Researcher: The target is a RelE/ParE family toxin from a type II toxin-antitoxin system in Hyphomicrobiales: MGKLHYSRQAREDLFDIWLYVALHHSDALADAIYDRIAERCARLAAHPKLGALRSDIGPEARALVVERWLVLYRVTDYGAQVVRVIDGARDISMIGWNPE

The starting design is a 63-residue minibinder: MSLEELKERFIEEGGDKEAFLRILDEMLDDDEIESEEEREKMIKAAMRFFLAYLKKKEAEENQ

Here is the predicted structure of the unmutated complex.
Amino acid sequence: MGKLHYSRQAREDLFDIWLYVALHHSDALADAIYDRIAERCARLAAHPKLGALRSDIGPEARALVVERWLVLYRVTDYGAQVVRVIDGARDISMIGWNPE
Amino acid sequence: MSLEELKERFIEEGGDKEAFLRILDEMLDDDEIESEEEREKMIKAAMRFFLAYLKKKEAEENQ
């Protein structure tokens, strides 16, 4: 089984999602959404090519759709690195792709 | 670092979102956390602390 790593920006993205849901709905729902995203991402450790290639976002970029969220990640030697977690309706051209 | 240390440093370093995220990142990078389940519990506890802090500040401002 490979390893899954979250970049600093991806952790910040997840925090922003959690906080928004907690402030506007409930912390229980925020936890549920966080867990759902994390569970889907965890599968990338063993199956790093699950998401579709998104060369329009960046070299080696892949995307995994989780409900309304788009998980942007790359395949690594050890498994996968989640680079961003964004609202799927957002303008992708405004998203920075900086996996390092 | 512990959750209690995160809370103390958060206040000392400005008590804002940027400070929170920086310190949280250090907690996650610096710890020998034995499992992903424990890691996620620590993250959620820290986020709940931040939420409670924001609600407390909002209540104080609305007096």
């Amino acid at each position: 089984m490979g390893k899954l790593h979250y970049s600093r920006q991806a952790r910040e993205d997840l925090f922003d999602i959690w906080l928004y849901v907690a402030l506007h709905h409930s912390d229980a729902l925020a936890d549920a959404i966080y867990d759902r995203i994390a569970e889907r991402c965890a599968r990338l450790a063993a199956h790093p090519k699950l998401g579709a290639l998104r060369s329009d976002i960046g070299p080696e970029a892949r995307a995994l759709v989780v409900e309304r969220w788009l998980v942007l990640y790359r395949v690594t030697d050890y498994g996968a690195q989640v680079v961003r977690v964004i609202d799927g309706a957002r303008d992708i051209s405004m998203i920075g792709w900086n996996p390092e | 670092m512990s959750l209690e240390e995160l809370k103390e440093r958060f206040i000392e370093e400005g008590g804002d979102k940027e400070a929170f995220l920086r310190i949280l990142d250090e907690m996650l990078d610096d710890d020998e956390i034995e499992s992903e389940e424990e890691r996620e519990k620590m993250i959620k506890a820290a986020m709940r602390f931040f939420l409670a802090y924001l609600k407390k500040k909002e209540a104080e401002e609305n007096q």

How does it sit?

Modeller: Its second and third helices face the target. Binder Phe20, Leu21, Met47, Phe50, Leu51 and Leu54 cover a hydrophobic patch formed by target Phe15, Trp18, Leu19 and Leu23. Around it, binder Lys17 forms a salt bridge with target Asp16, binder Lys44 with target Asp35, and binder Arg48 with target Asp27 and Asp31. Binder Glu40 hydrogen-bonds to target Tyr34, and binder Leu28 rests against target Arg11.

Structures and outcomes alike are computed here, with no assay behind them.

Researcher: Each round mutates the baseline, the best binder so far, and residues are the binder's unless we call them the target's. Would Leu28→Gly, Arg39→His and Ile43→Ser strengthen its grip?

Modeller: No, the predicted grip weakens. Gly28 only grazes target Arg11, Ser43 loses isoleucine's faint contact with it, and position 39 makes no lasting contact either way. Leu24 now reaches target Phe15, and Asp25 and Asp29 pair with target Arg11, but that apparently cannot offset lost packing or glycine's tendency to loosen a helix.

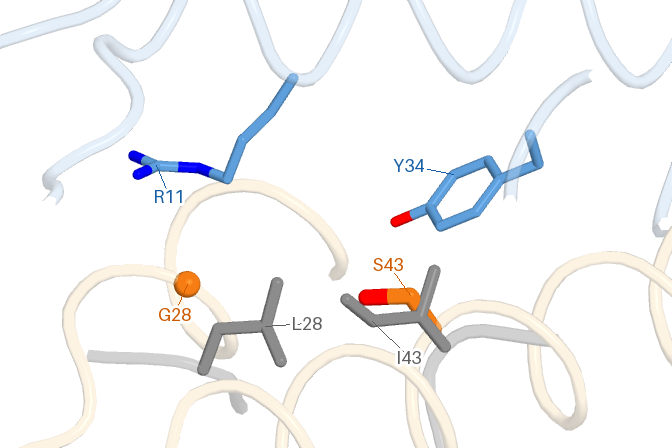
Ile43→Ser and Leu28→Gly beside target Arg11 and Tyr34, with old side chains gray, new ones orange and target residues blue. In every panel, a dashed line is a polar contact in that particular model; the text counts only contacts that most of the models share.

Researcher: If we make Phe20→Asp, Lys44→Glu and Leu51→Ser, do we lose affinity?

Modeller: Yes, predicted affinity falls sharply, and no reliable bound arrangement emerges. In the baseline, Phe20 and Leu51 cover the hydrophobic patch, which small polar groups would do poorly. Glu44 would also put a negative charge where lysine pairs with target Asp35.

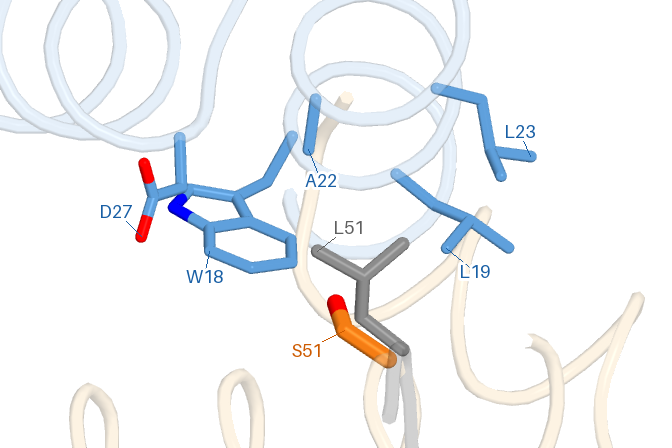
Leu51→Ser overlaid on the baseline pose, near target Trp18, Leu19 and Leu23.

Researcher: What do Phe20→Val, Glu40→Met and Phe50→Glu do to affinity?

Modeller: They greatly reduce it in the prediction, leaving the binder's placement uncertain. Both aromatic rings that lie against target Phe15 are gone, and methionine is a poor substitute for glutamate in hydrogen bonding to target Tyr34. Any of these losses could contribute.

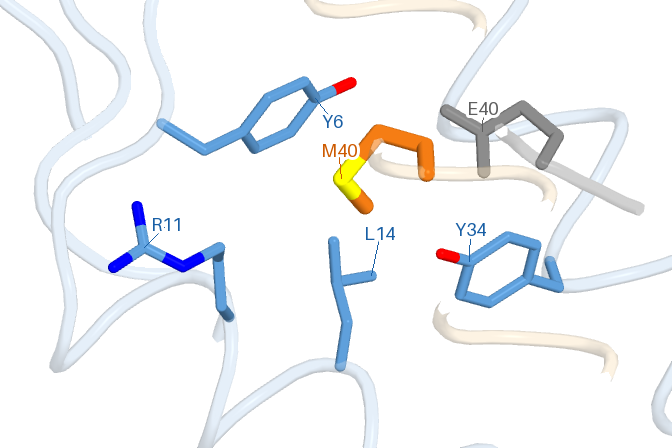
Glu40→Met with target Tyr6, Arg11, Leu14 and Tyr34.

Researcher: Compared with the baseline, does the version with Glu40→Leu, Arg48→Glu and Leu54→Lys have improved binding?

Modeller: No, computed binding declines steeply, with no trustworthy pose to inspect. Arg48 normally pairs with target Asp27 and Asp31, so glutamate probably turns attraction into repulsion. Leu40 cannot hydrogen-bond to target Tyr34, and Lys54 brings charge to a position that touches target Leu19.

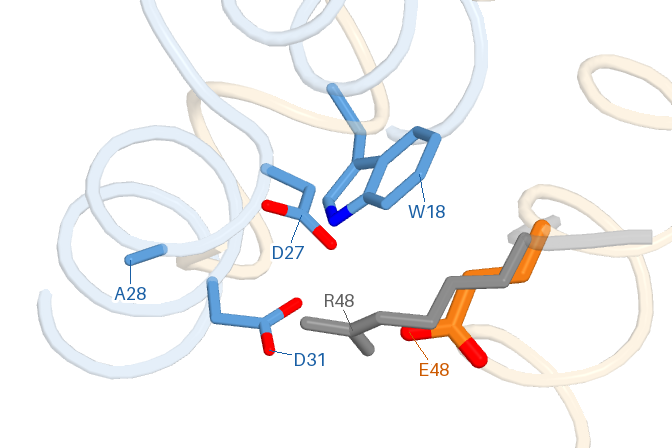
Arg48→Glu overlaid on the baseline pose, near target Trp18, Asp27 and Asp31.

Researcher: Is Phe20→Thr with Ile43→Asp an upgrade?

Modeller: No, it's a predicted downgrade. Thr20 still touches target Phe15, Asp43 turns a marginal contact with target Tyr34 into a hydrogen bond, and Asp25 gains a salt bridge to target Arg11. These polar gains may be worth less than the broad surface of a phenylalanine ring.

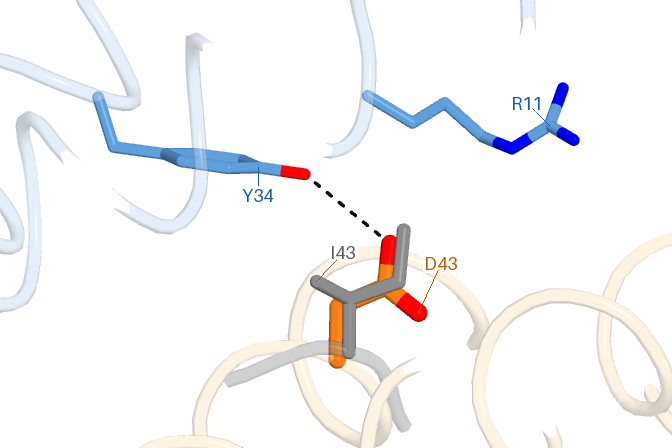
Ile43→Asp with target Arg11 and Tyr34.

Researcher: Phe20→Gln, Phe50→Ile and Leu51→Gln: good idea or bad for binding?

Modeller: Bad; modelled binding drops a long way. Positions 20 and 50 let go of the target, and Gln51 keeps target Leu23 but loses target Trp18 and Leu19. Lys17 and Leu21 also stop resting on target Phe15, and Lys44 on target Asp31, suggesting that the hydrophobic centre holds its neighbours in place.

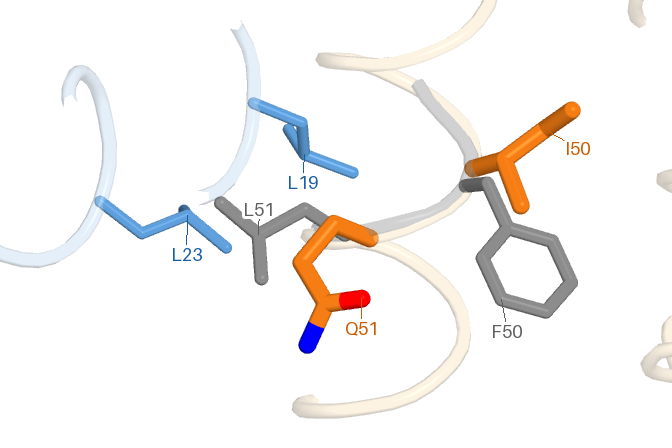
Leu51→Gln and Phe50→Ile near target Leu19 and Leu23, with the old binder overlaid on the new pose.

Researcher: Would Phe20→Ile, Leu28→Lys and Phe50→Ser strengthen the grip?

Modeller: No, the expected grip is much weaker, and the binder cannot be placed with confidence. Again both rings beside target Phe15 are removed. Lys28 may add repulsion, since it replaces a leucine lying against the positively charged target Arg11.

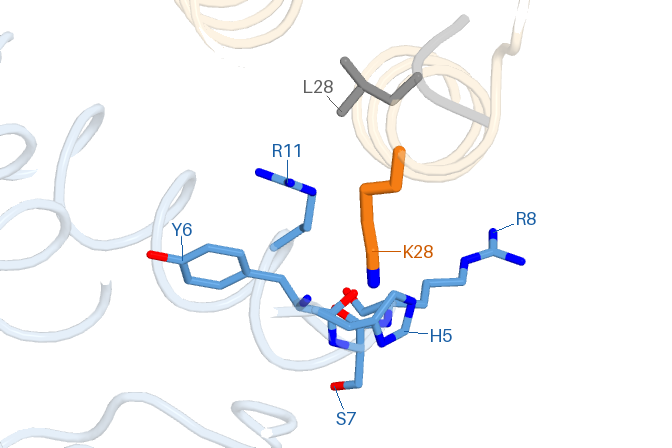
Leu28→Lys overlaid on the baseline pose, near target Tyr6, Arg8 and Arg11.

Researcher: Do we lose affinity with Leu21→Gly, Ile43→Val and Arg48→Asp?

Modeller: Yes, computed affinity falls heavily, and the pose is unresolved. Glycine removes the side chain that meets target Glu12 and Phe15, while Asp48 would face target Asp27 and Asp31. Trimming the lightly engaged Ile43 seems milder, though its effect cannot be separated.

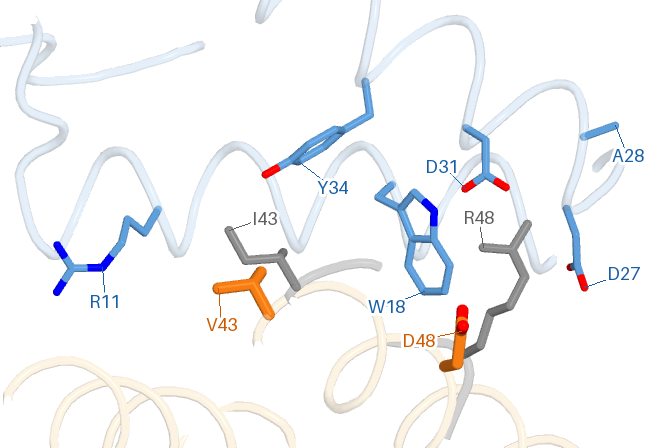
Arg48→Asp and Ile43→Val with target Arg11, Trp18, Asp27, Asp31 and Tyr34.

Researcher: What happens to affinity with Phe50→Tyr and Leu51→Pro?

Modeller: It is predicted to fall a great deal, with no dependable complex. Proline probably distorts the third helix just where Leu51 meets target Trp18, Leu19 and Leu23. Tyrosine keeps a ring at position 50, but whether its hydroxyl is tolerated there remains open.

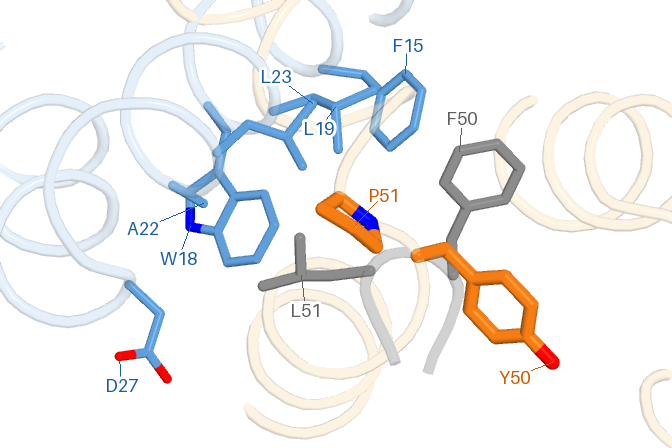
Leu51→Pro and Phe50→Tyr overlaid on the baseline pose, near target Phe15, Trp18, Leu19 and Leu23.

Researcher: Does the Leu21→Ile and Phe50→Ile version improve on the baseline?

Modeller: No, predicted binding declines severely. Ile21 retains leucine's contacts with target Glu12 and Phe15, but Ile50 loses target Leu19 and only brushes target Phe15. Lys44 also slips off target Asp31. Being hydrophobic seems insufficient at position 50, where the ring's reach and shape probably matter.

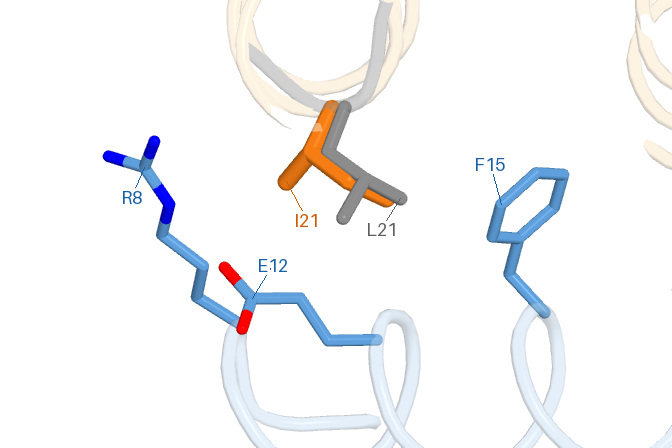
Leu21→Ile with target Arg8, Glu12 and Phe15.

Researcher: Are Phe20→Met, Arg48→Val and Phe50→Ile an upgrade?

Modeller: No, they're a major predicted downgrade, and the docking is uncertain. Besides the loss of both rings, valine cannot make Arg48's salt bridges and is probably too short to lie along target Trp18. The starting design remains the baseline.

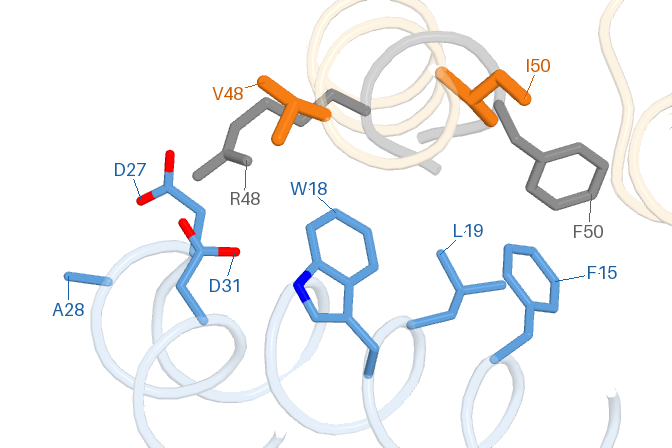
Arg48→Val and Phe50→Ile with target Phe15, Trp18, Leu19, Asp27 and Asp31.

Researcher: Glu36→Gln, Glu40→Asp and Met47→Asn: good idea or bad?

Modeller: Good; predicted affinity rises, and all three enter the baseline. Asp40 keeps the hydrogen bond to target Tyr34 and now also nestles against that residue, despite lying near the like-charged target Asp35. Asn47 keeps methionine's contacts with target Phe15 and Trp18 but gives up target Tyr34. Position 36 has no stable contact before or after, while Asp25 gains a salt bridge to target Arg11. The shorter side chains may allow a closer fit, but no single mutation can take the credit.

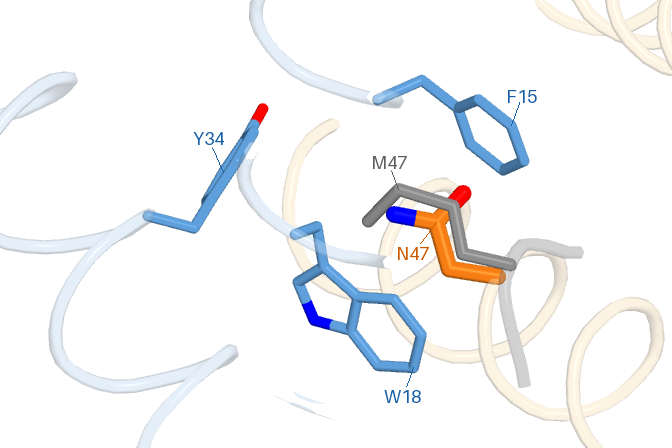
Met47→Asn with target Phe15, Trp18 and Tyr34.

Researcher: Would Glu8→Lys and Ile33→Val tighten this new baseline's grip?

Modeller: No, modelled binding stays roughly where it is, so neither is kept. Position 8 lies in the first helix and position 33 in a loop, and neither engages the target with either side chain, which probably explains the indifference.

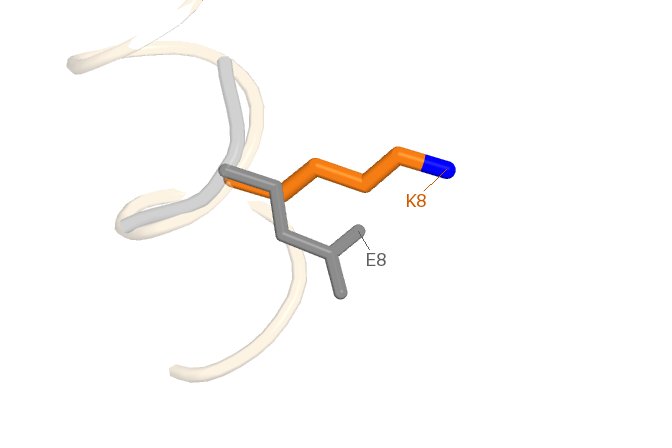
Glu8→Lys, with no target residue near enough to be drawn.

Researcher: If we make Asp25→Lys, Asp40→Glu and Asn47→Met, do we lose affinity?

Modeller: Yes, expected affinity falls sharply. Asp25 bridges to target Arg8 and Arg11 in the baseline; lysine loses both links and is presumably repelled. The other mutations restore starting residues: Glu40 still bonds to target Tyr34, and Met47 touches it again. The charge reversal is the clearest suspect, though the reversions may contribute.

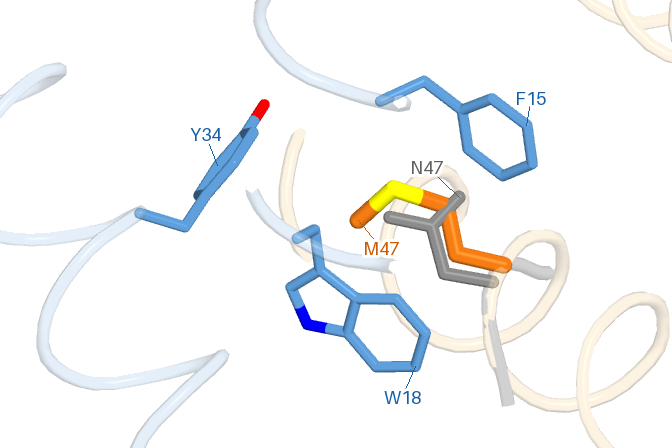
Asn47→Met with target Phe15, Trp18 and Tyr34.

Researcher: What do Arg48→Asp and Phe50→Trp do to affinity?

Modeller: They cut predicted affinity drastically, leaving no convincing pose. An acid again replaces the partner of target Asp27 and Asp31. Tryptophan might also crowd target Phe15 and Leu19, where phenylalanine fits, but the charge reversal obscures its effect.

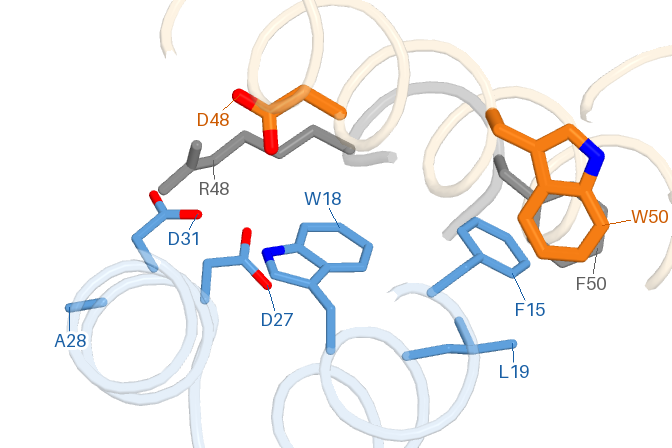
Arg48→Asp and Phe50→Trp with target Phe15, Trp18, Leu19, Asp27 and Asp31.

Researcher: Against the baseline, does Ile33→Val with Ile43→Thr improve binding?

Modeller: No, computed binding is on a par, and the baseline stands. Position 33 stays out of the interface, and Thr43 sits against target Tyr34 as Ile43 now does. Leu28 gains packing against target Arg11, and Lys44 against target Asp35, without evident benefit.

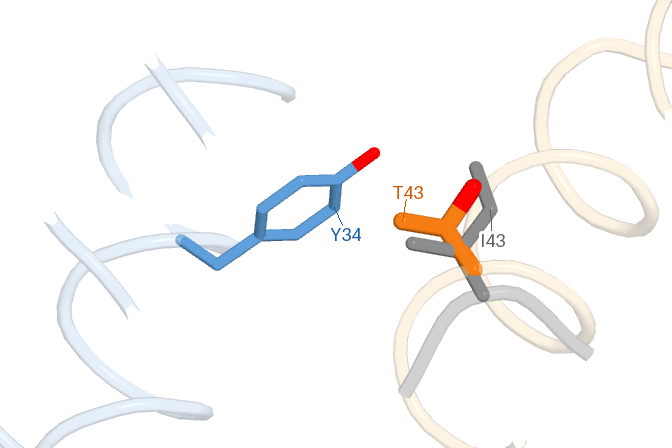
Ile43→Thr with target Tyr34.

Researcher: Is Met42→Leu with Ile43→Thr an upgrade?

Modeller: Yes, it's a predicted upgrade, and both are carried forward. Thr43 keeps the contact with target Tyr34, and Leu28 and Lys44 make the same gains as in the previous round, so the contacts don't explain the difference. The comparison points towards Leu42, alone or with Thr43. Like methionine, it has no persistent target contact, so it may act through the binder's own packing.

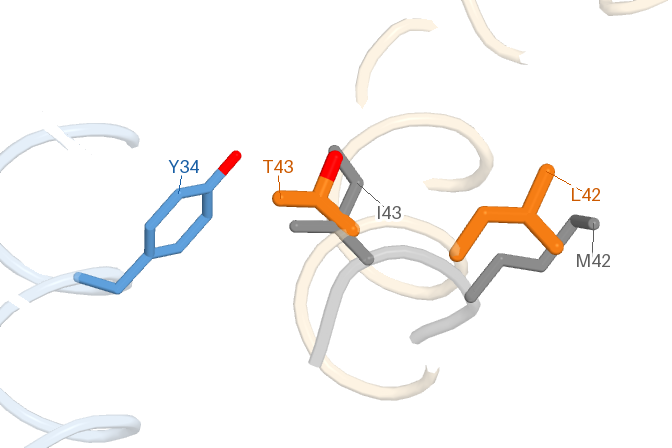
Ile43→Thr and Met42→Leu with target Tyr34.

Researcher: Glu34→Lys, Leu54→Tyr and Glu61→Ala: good idea or bad?

Modeller: Neither; predicted binding holds steady, and the baseline is unchanged. Tyr54 leans on target Leu23, which Leu54 only skims, but extra contact at this edge seems to add little. Position 34 in the loop and position 61 near the binder's end remain unengaged.

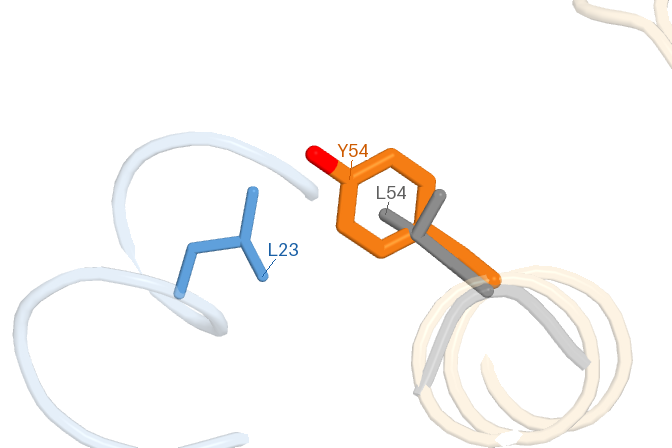
Leu54→Tyr with target Leu23.

Researcher: Would Asp40→Phe, Asn47→Trp and Leu51→Arg strengthen the grip?

Modeller: No, the modelled grip is far weaker, with no clear placement, so none is kept. Phe40 cannot make aspartate's hydrogen bond to target Tyr34. Trp47 probably overfills the space beside target Phe15 and Trp18, and Arg51 brings charge where leucine meets target Trp18 and Leu23.

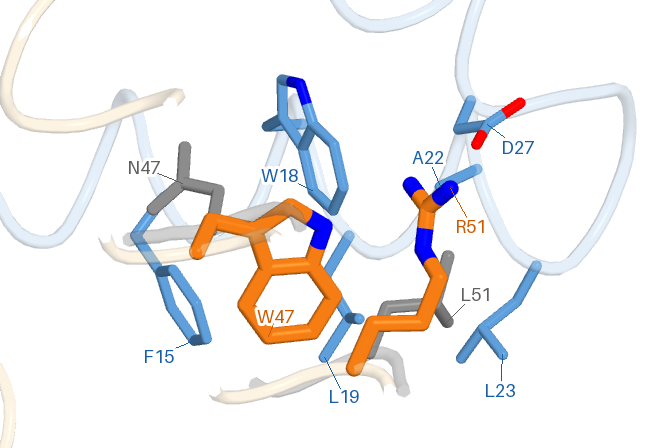
Asn47→Trp and Leu51→Arg overlaid on the baseline pose, near target Phe15, Trp18, Leu19 and Leu23.

Researcher: Which design comes out best overall?

Modeller: The one carrying Glu36→Gln, Glu40→Asp, Met42→Leu, Ile43→Thr and Met47→Asn: MSLEELKERFIEEGGDKEAFLRILDEMLDDDEIESQEERDKLTKAANRFFLAYLKKKEAEENQ

Its predicted binding is far better than the starting design's, and its interface is modelled with confidence. In this complex, Gln36 also reaches target Tyr6.

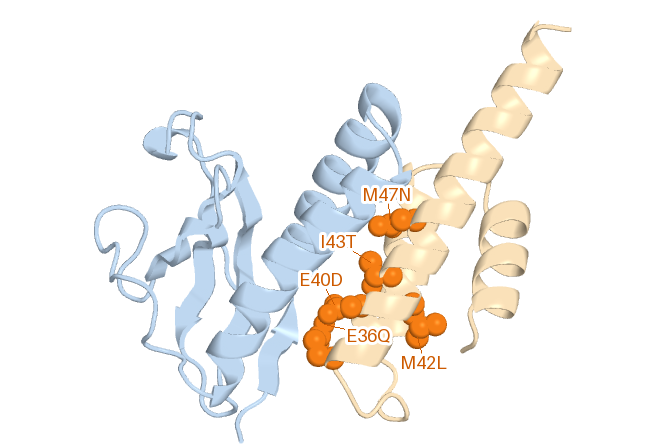
The whole final complex, with the target pale blue, the binder pale orange and side chains that differ from the start as orange spheres.

Researcher: So what does this target want from a binder?

Modeller: The predictions favor a well-fitted hydrophobic centre: Phe20, Leu21 and Phe50 around target Phe15, with Phe50 also on target Leu19, and Leu51 on target Trp18 and Leu23. Every variant that changes one of these fares worse, although each carries several mutations.

Around that centre they favor complementary charges. Lys17 meets target Glu12 and Asp16, Lys44 meets target Asp35, and Arg48 meets target Asp27 and Asp31, while Asp25 and Asp29 pair with target Arg11. Compact polar residues do well in combination: Asp40 and Thr43 at target Tyr34, and Asn47 beside target Phe15 and Trp18, accompanied by Gln36 at the interface and Leu42 outside it.

They disfavor designs that replace the central rings, reverse the charge at positions 25, 44 or 48, put glycine or proline into the contacting helices, or combine bulky residues at 40 and 47 with a charge at 51.